# Fitting a minibinder to ribosomal protein bL25

An aspartate sits in a short loop of the target, its negative charge directly following two hydrophobic residues, a leucine and an isoleucine. It is a useful landmark on large ribosomal subunit protein bL25 from Flexistipes, here paired with a helical minibinder of 70 residues.

Target sequence: MLETVKWEAIPREDMTKGQLKDNRENGMIPAVVSSRGKESTSLFVKLSDLQRRPYGNFIVDLVFPNKKKPINCFLKNIQFSHVGYKILHVDFQELTKGQEVDIEIPLRLTGEPVGLDKGGIVNQLIDSVMIRTLPRHLPEKFEMDISHLDVNDSIDITELELPDEITLLDPTEGTVASIIVPKEEPLEPETEEEEEELEEEEAESEESSEEEKE

Starting binder: GYSEEELKERLRQQIKVLSYYLGKKLSKKEEDRIIDEAMRLMQLKGFSPNKALEYLMPEAYEEYREAINQ

The two are predicted to dock like this:
């Protein structure tokens, strides 16, 4: 079940660009809620609420002062300024019981691959998937176990286990993750503890000592 | 939602991958700065970790994409 937050929704009327800019400067971000087969509802949401939203997907209950029930929706899109990451506009999509939605779900890897012991690192090529499902079946995330992967092994999206109620839209093929061996940089002779002597104590002194090693 | 710690670890792992394809090692301080910015982008723009890193490290991501596509 996705996390649900309750946000104050302030109805808005048609406004000029200047009026919208003034509201943004006062922490009121213009937004719309789109509903299938209906006209969009215009509103403001608080910038503070947007800044404190959960990571990943979440459900929003928009509480309007003139409505008895909140509008249950999800955040579809945020429009940002080019500079400074100022939020200009927010798009919500209403979640209607019985109507399928398309949503991007994060894909998380679990387990420690055996290839790590051999100097491999995990390269995750696909970190989210687009699905279609009913609102009551929306997952928070998908997980794929990579404990069995050795160096140069990979796991494909076709190995993702999905409930029957969920349709995978994109990607339907491709590698999700692989264990790669980074190109070695043989900078030093490989003496065991001496390898750590000067060059491996990078934690504290590397900033200044790196410059001086020129 | 997700733990901040888990997201930061995911980002650090992928930054190391991108750094290898770029051919330039980043200091821990530079990695931490990129992670903080990526966390902001993920929270503010809803980016996935890979998309946030593509935005912040476009040259590294270009090299990475070419390498994996051959």
């Amino acid at each position: 079940m996705l996390e649900t937050v309750k946000w104050e929704a302030i109805p808005r009327e048609d406004m000029t660009k200047g009026q919208l800019k003034d509201n943004r400067e006062n922490g009121m971000i213009p937004a719309v809620v789109s509903s299938r087969g209906k006209e969009s509802t215009s509103l403001f949401v608080k910038l503070s609420d947007l800044q404190r939203r959960p990571y990943g997907n979440f459900i929003v209950d928009l509480v309007f002062p003139n409505k008895k029930k909140p509008i249950n929706c999800f955040l579809k899109n945020i429009q940002f300024s080019h500079v400074g990451y100022k939020i200009l506009h927010v798009d919500f999509q209403e979640l209607t019981k019985g109507q399928e939605v398309d949503i991007e779900i994060p894909l998380r890897l679990t387990g420690e691959p055996v290839g790590l012991d051999k100097g491999g690192i995990v390269n995750q090529l696909i970190d989210s998937v687009m699905i279609r499902t009913l609102p009551r079946h929306l997952p928070e995330k998908f997980e794929m176990d990579i404990s069995h992967l050795d160096v140069n092994d990979s796991i494909d999206i076709t190995e993702l286990e999905l409930p029957d109620e969920i349709t995978l839209l994109d990607p339907t093929e491709g590698t999700v993750a692989s264990i790669i061996v980074p190109k070695e940089e043989p900078l030093e002779p490989e003496t065991e503890e001496e390898e750590e002597e000067l060059e491996e104590e990078e934690a504290e002194s590397e900033e200044s000592s790196e410059e001086e090693k020129e | 939602g997700y733990s901040e710690e888990e997201l930061k670890e995911r980002l650090r792992q992928q930054i190391k991958v991108l750094s290898y394809y770029l051919g330039k090692k980043l200091s821990k301080k530079e990695e931490d700065r990129i992670i903080d910015e990526a966390m902001r982008l993920m929270q503010l723009k809803g980016f996935s970790p890979n998309k946030a890193l593509e935005y912040l490290m476009p040259e590294a991501y270009e090299e990475y994409r070419e390498a994996i596509n051959q």

The aspartate is target Asp127, and at the start it meets binder Arg10, Ser48 and Asn50. Each step makes one mutation in the template, meaning the best design so far, and is judged against that template. All structures and binding effects described here are computed predictions, not measurements.

## The far end of helix 1

The first step, binder Tyr20Arg, is predicted to diminish binding sharply. The tyrosine rests against target Pro182, a common pairing of an aromatic face with a proline ring. With arginine, the binder cannot be placed reliably, so there are no new contacts to interpret. A charged group may be a poor match for this nonpolar spot. Tyr20 stays.

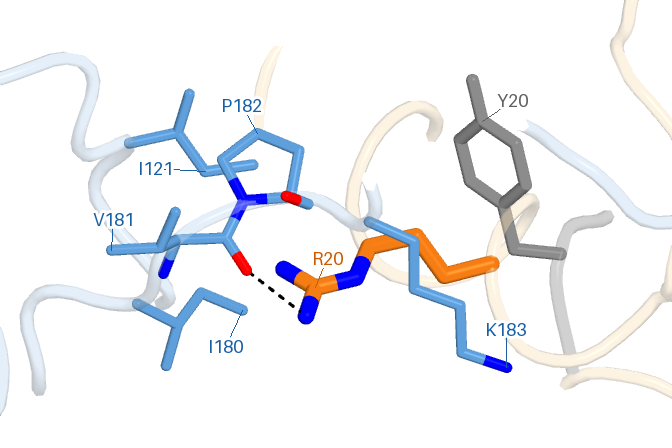
Binder Tyr20Arg, with the old side chain in gray, the new one in orange, and target residues including Ile121, Ile180 and Pro182 in blue. Throughout, dashed lines are the polar contacts of just the one model drawn; some don't hold up in repeat predictions, and the text doesn't count them.

Tyr20His, at the same binder position, leaves predicted binding about level. Histidine lies against target Pro182 as tyrosine does, which suggests that a smaller, mostly neutral ring can do the job and that the hydroxyl is dispensable. A tie does not replace the template.

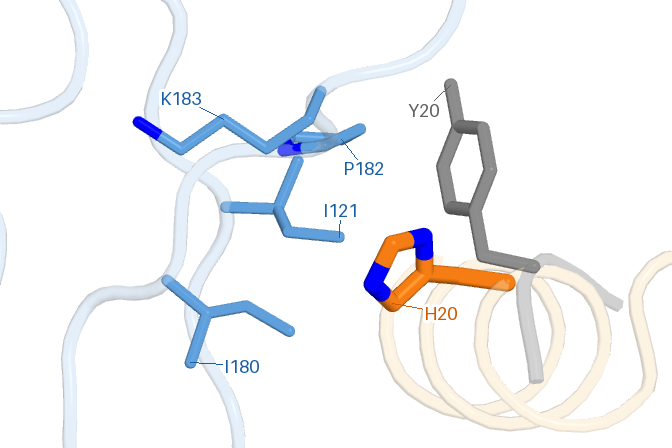
Binder Tyr20His beside target Ile121, Ile180, Pro182 and Lys183.

## Near the two ends of the binder

Binder Ile68Leu makes no appreciable difference to predicted binding. In helix 4, the isoleucine leans on target Leu125, whereas leucine, which branches farther from the backbone, only grazes target Asn123 and Leu125. Close packing here appears to contribute little. The template keeps isoleucine.

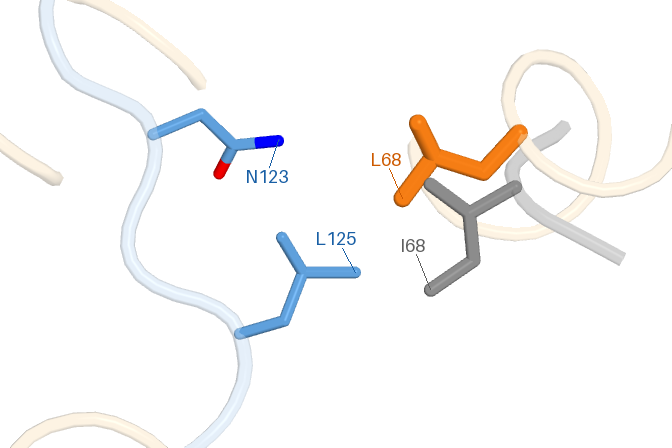
Binder Ile68Leu with target Asn123 and Leu125.

Predicted binding also holds steady with Glu4Lys, early in binder helix 1. Both side chains merely brush target Tyr55, so the charge reversal probably has little to act on. It is not carried forward.

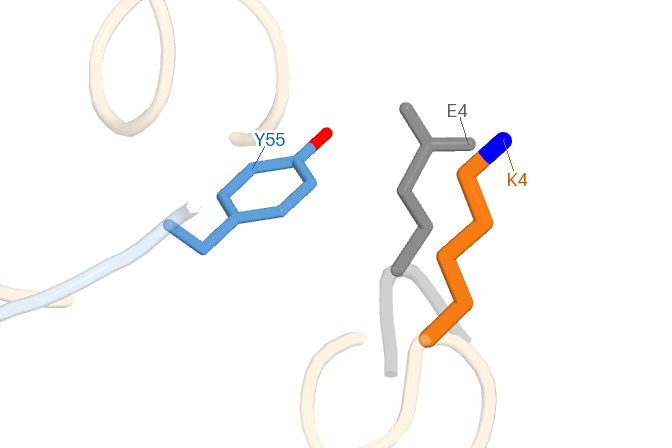
Binder Glu4Lys near target Tyr55.

## The loop before helix 3

Binder Ser48Phe is predicted to boost binding. Serine forms a hydrogen bond with target Asp127; phenylalanine gives that up and settles against target Glu104, Ile105, Pro106 and Ser128. A broad ring covering this strand surface plausibly gains more than a small hydroxyl, which must compete with water for its partner.

Helix 1 changes partners too. Binder Gln13 gains a hydrogen bond to the backbone of target Val122, while binder Gln14 loses its bonds to target Asn123 and the Gln124 backbone, so the ring's own contacts may not be the whole explanation. Phe48 joins the template.

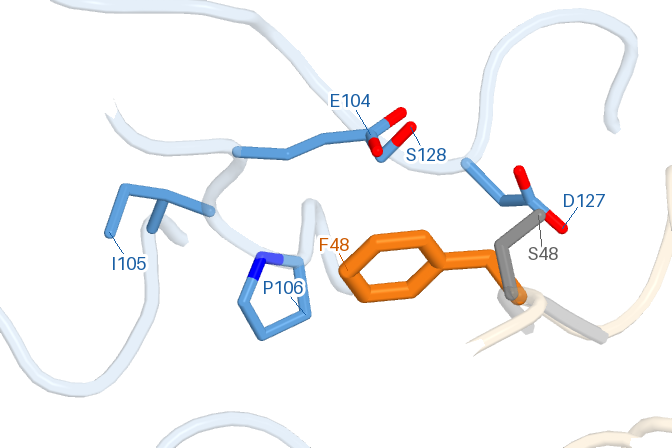
Binder Ser48Phe among target Glu104, Ile105, Pro106, Asp127 and Ser128.

## Along the target from Asn123 to Asp127

In binder helix 1, Val17Leu is predicted to diminish binding. Valine sits against target Asn123, and the longer leucine reaches target Ile180 as well. The binder shifts, however: its Tyr20 gains a hydrogen bond to the backbone of target Lys183, and its Gln13 loses the one to target Val122. The extra bulk may push the helix out of a better arrangement. Val17 is retained.

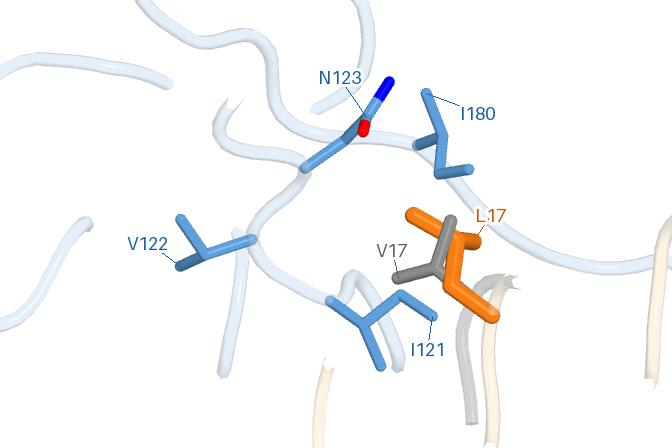
Binder Val17Leu facing target Ile121, Val122, Asn123 and Ile180.

Asn50Phe, in binder helix 3, is predicted to diminish binding greatly. The asparagine hydrogen-bonds to the backbone of target Gln124 and Leu125 and nestles against target Asp127, to which its own backbone also bonds. Phenylalanine touches Gln124 and Asp127 but makes none of those bonds. Binder Arg10 also loses its packing on target Gln124 and its salt bridge to Asp127, and binder Gln13 lets go of target Val122. A bulky ring seems to disrupt a closely fitted polar network, and the mutation is dropped.

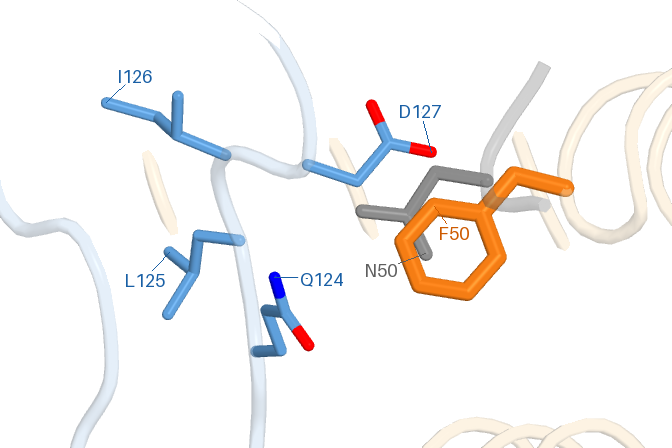
Binder Asn50Phe against target Gln124, Leu125, Ile126 and Asp127.

Binder Asn50Glu is likewise predicted to diminish binding by a wide margin. No trustworthy arrangement of the complex emerges, leaving only chemistry to reason from. Unlike the asparagine amide, a carboxylate cannot donate hydrogen bonds to the target backbone, and it may be repelled by target Asp127. Asn50 stays.

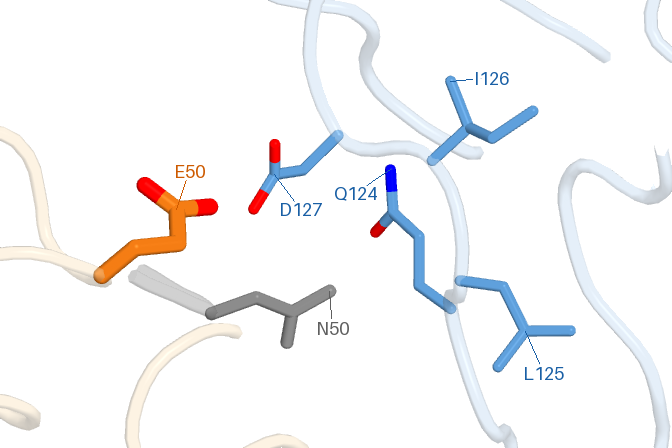
Binder Asn50Glu with the target segment from Gln124 to Asp127.

## The patch around target Pro182

With binder Tyr20Met, predicted binding is essentially unchanged. In the present template the tyrosine contacts target Ile180 and Pro182, and the flexible, nonpolar methionine covers both, so a ring appears unnecessary. Elsewhere, binder Gln13 comes to rest on target Val122, binder Gln14 recovers its bonds to target Asn123 and Gln124, and binder Gly1 loses a backbone hydrogen bond to target Glu140. The template remains as it is.

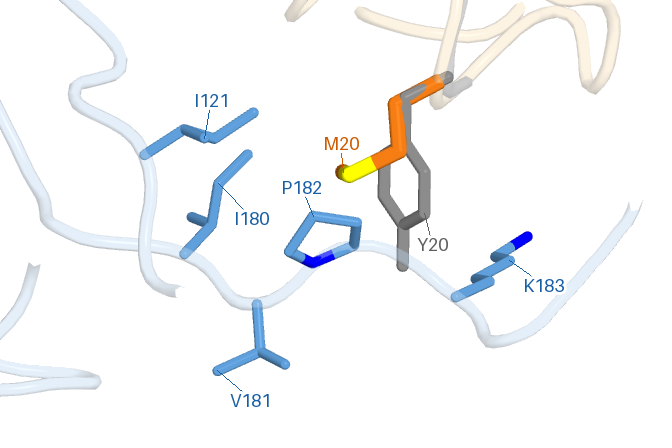
Binder Tyr20Met beside target Ile121, Ile180 and Pro182.

## The loop after helix 2

Binder Leu44Lys is predicted neither to boost nor to diminish binding. Leucine's contact with target Phe80 disappears, but the hydrogen bond to target Arg53 survives, since the binder's backbone makes it. Binder Gln14 again bonds to target Asn123 and Gln124, and binder Val17 reaches target Ile180, while binder Gln13 loses its bond to target Val122. These gains and losses may cancel. Leucine is kept.

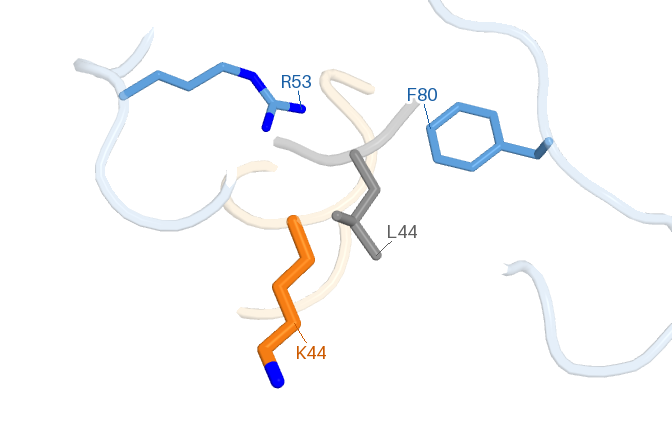
Binder Leu44Lys with target Arg53 and Phe80.

One position along the binder, Lys45Pro is predicted to boost binding. Lysine lies against the target's aromatic Phe80 and Tyr85, whereas proline tucks against target Leu75 and Ile78. Binder Asn50 adds a side-chain hydrogen bond to target Asp127, and binder Gln43 loses one to the backbone of target Gln51. Proline's compact hydrocarbon ring probably suits its aliphatic partners, and its restricted backbone may also steady the loop. The template now carries Pro45 alongside Phe48.

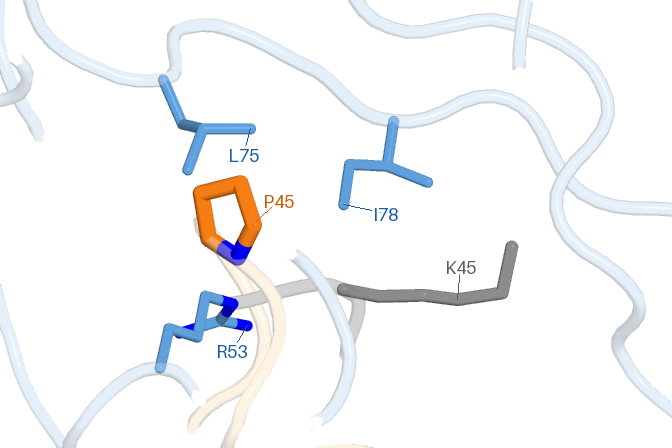
Binder Lys45Pro near target Arg53, Leu75 and Ile78, with the old binder overlaid on the new pose.

## Facing the target's C-terminal stretch

Lys29Arg, in binder helix 2, has no notable effect on predicted binding. Neither residue holds a lasting contact with the target, and both are positive, so the target probably sees little difference. The mutation is not adopted.

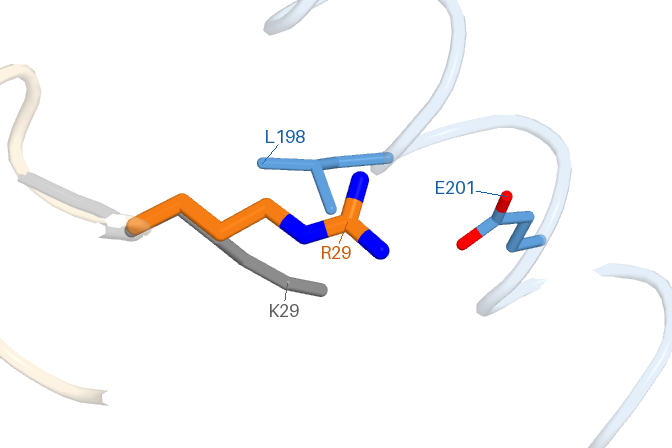
Binder Lys29Arg with target Leu198 and Glu201, the old binder overlaid on the new pose.

Binder Tyr20His, repeated on the current template, again leaves predicted binding about the same. Tyrosine now touches target Ile121, Pro182 and Pro186, while histidine touches target Ile180 and Pro182. Every tolerated residue at this position meets Pro182, which suggests that the surrounding partners are negotiable. Tyrosine remains.

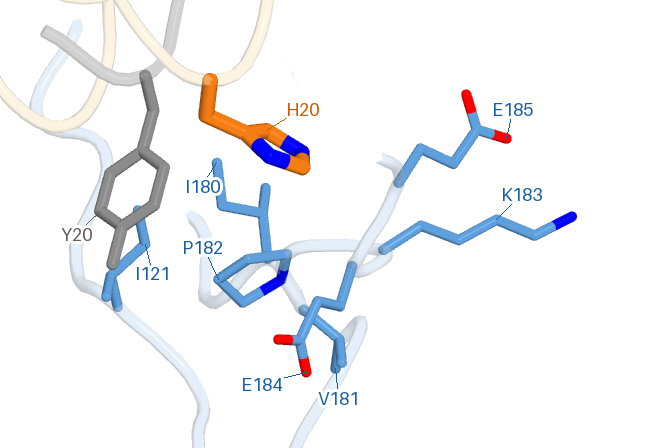
Binder Tyr20His with target Ile121 and the stretch from Ile180 to Glu185.

Predicted binding hardly moves with the neighbouring binder mutation Ser19Asn. Serine lies against target Pro186, and asparagine finds no consistent partner, so that small contact is apparently expendable. The template keeps serine.

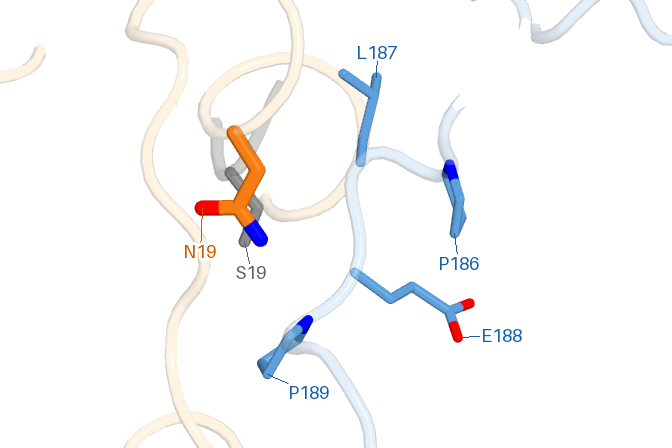
Binder Ser19Asn near target Pro186, Leu187, Glu188 and Pro189.

## Around target Asp127, Tyr55 and Arg108

On this template, binder Asn50Phe is once more predicted to diminish binding severely. The mutation removes the amide that bonds to the backbone of target Gln124 and Leu125, and now to target Asp127 as well. This time the modelled complex is too uncertain to show what phenylalanine does instead. Having Pro45 in the binder evidently does not compensate, and Asn50 is retained.

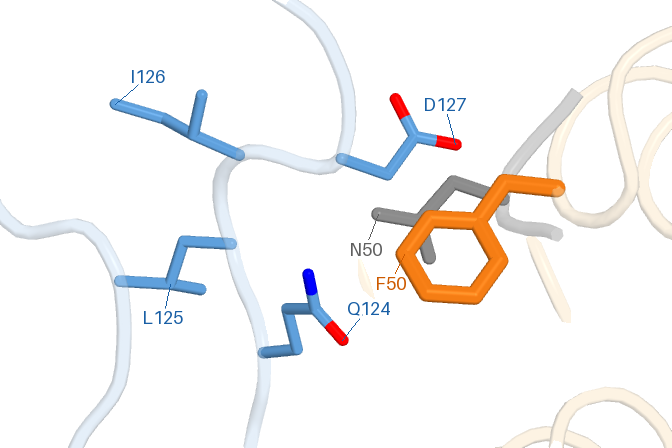
Binder Asn50Phe beside target Gln124, Leu125, Ile126 and Asp127.

Leu7Glu, in binder helix 1, is predicted to diminish binding. Leucine presses against target Tyr55, whereas glutamate forms a salt bridge with target Arg108, and the binder changes position. Binder Glu6 loses its own bridge to Arg108, binder Tyr2 leaves target Pro106, and binder Gly1 loses its bond to target Glu140. In return, binder Gln14 bonds to target Asn123 and Gln124, and binder Val17 meets target Ile121. The new salt bridge seems only to replace an existing one, at the cost of hydrophobic packing. Leu7 stays.

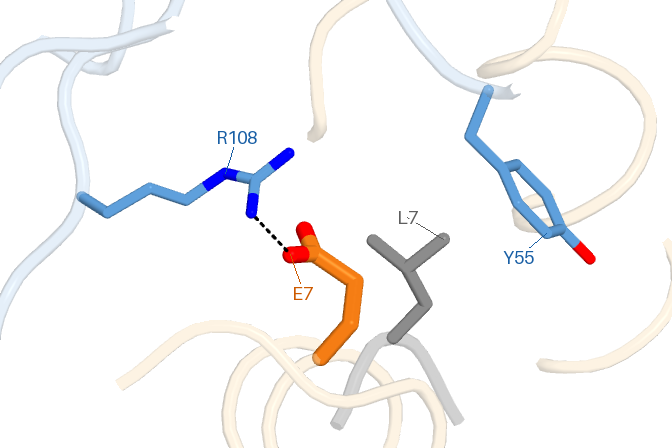
Binder Leu7Glu with target Tyr55 and Arg108.

Binder Asn50Lys is predicted to diminish binding steeply. Lysine keeps a hydrogen bond to the backbone of target Leu125, and its own backbone still bonds to target Asp127. Gone are the bond to the target Gln124 backbone, the side-chain contacts with Asp127, and binder Arg10's salt bridge to that aspartate. Since aromatic, negative and positive replacements all fare badly, the likely requirement is the size and bonding geometry of asparagine's short amide. The template is unchanged.

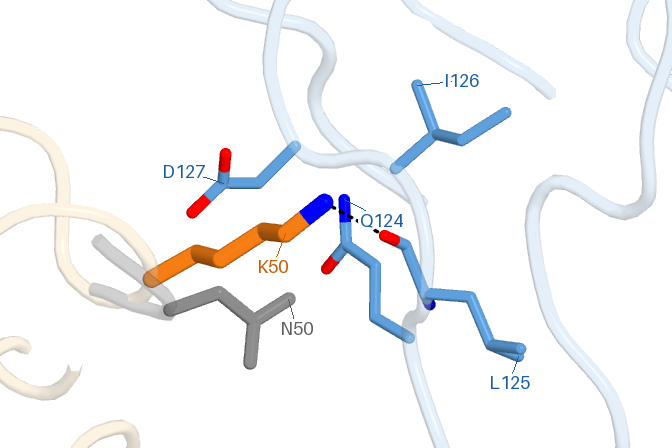
Binder Asn50Lys against the target segment from Gln124 to Asp127.

## The whole interface

The best design carries Ser48Phe and Lys45Pro. Together they are predicted to boost binding greatly over the start, and the interface is modelled with confidence.

Final binder: GYSEEELKERLRQQIKVLSYYLGKKLSKKEEDRIIDEAMRLMQLPGFFPNKALEYLMPEAYEEYREAINQ

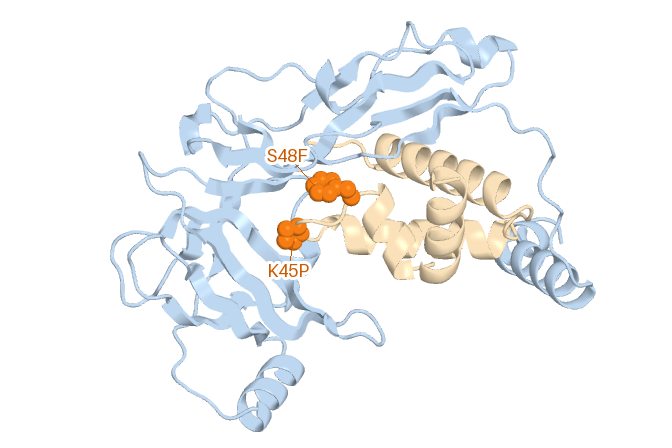
The final complex, with the target in pale blue, the binder in pale orange, and the side chains from Lys45Pro and Ser48Phe as orange spheres.

The predictions favor a precise polar core with nonpolar packing around it. At the core, binder Asn50 bonds to target Gln124, Leu125 and Asp127, accompanied by a salt bridge from binder Arg10, which is not itself mutated here. In the preceding binder loop, they favor an aromatic ring at position 48, over target Glu104 to Pro106, and proline at position 45, against target Leu75 and Ile78.

Along binder helix 1, they favor hydrophobic leucine at position 7 for target Tyr55, compact valine at 17, and a largely uncharged side chain at 20 that can cover target Pro182, whether tyrosine, histidine or methionine. Binder positions 4, 19, 29, 44 and 68 each tolerate the one substitution tried. The changes to avoid in the binder, by these predictions, are replacing Asn50, placing arginine at 20 or glutamate at 7, and enlarging Val17 to leucine.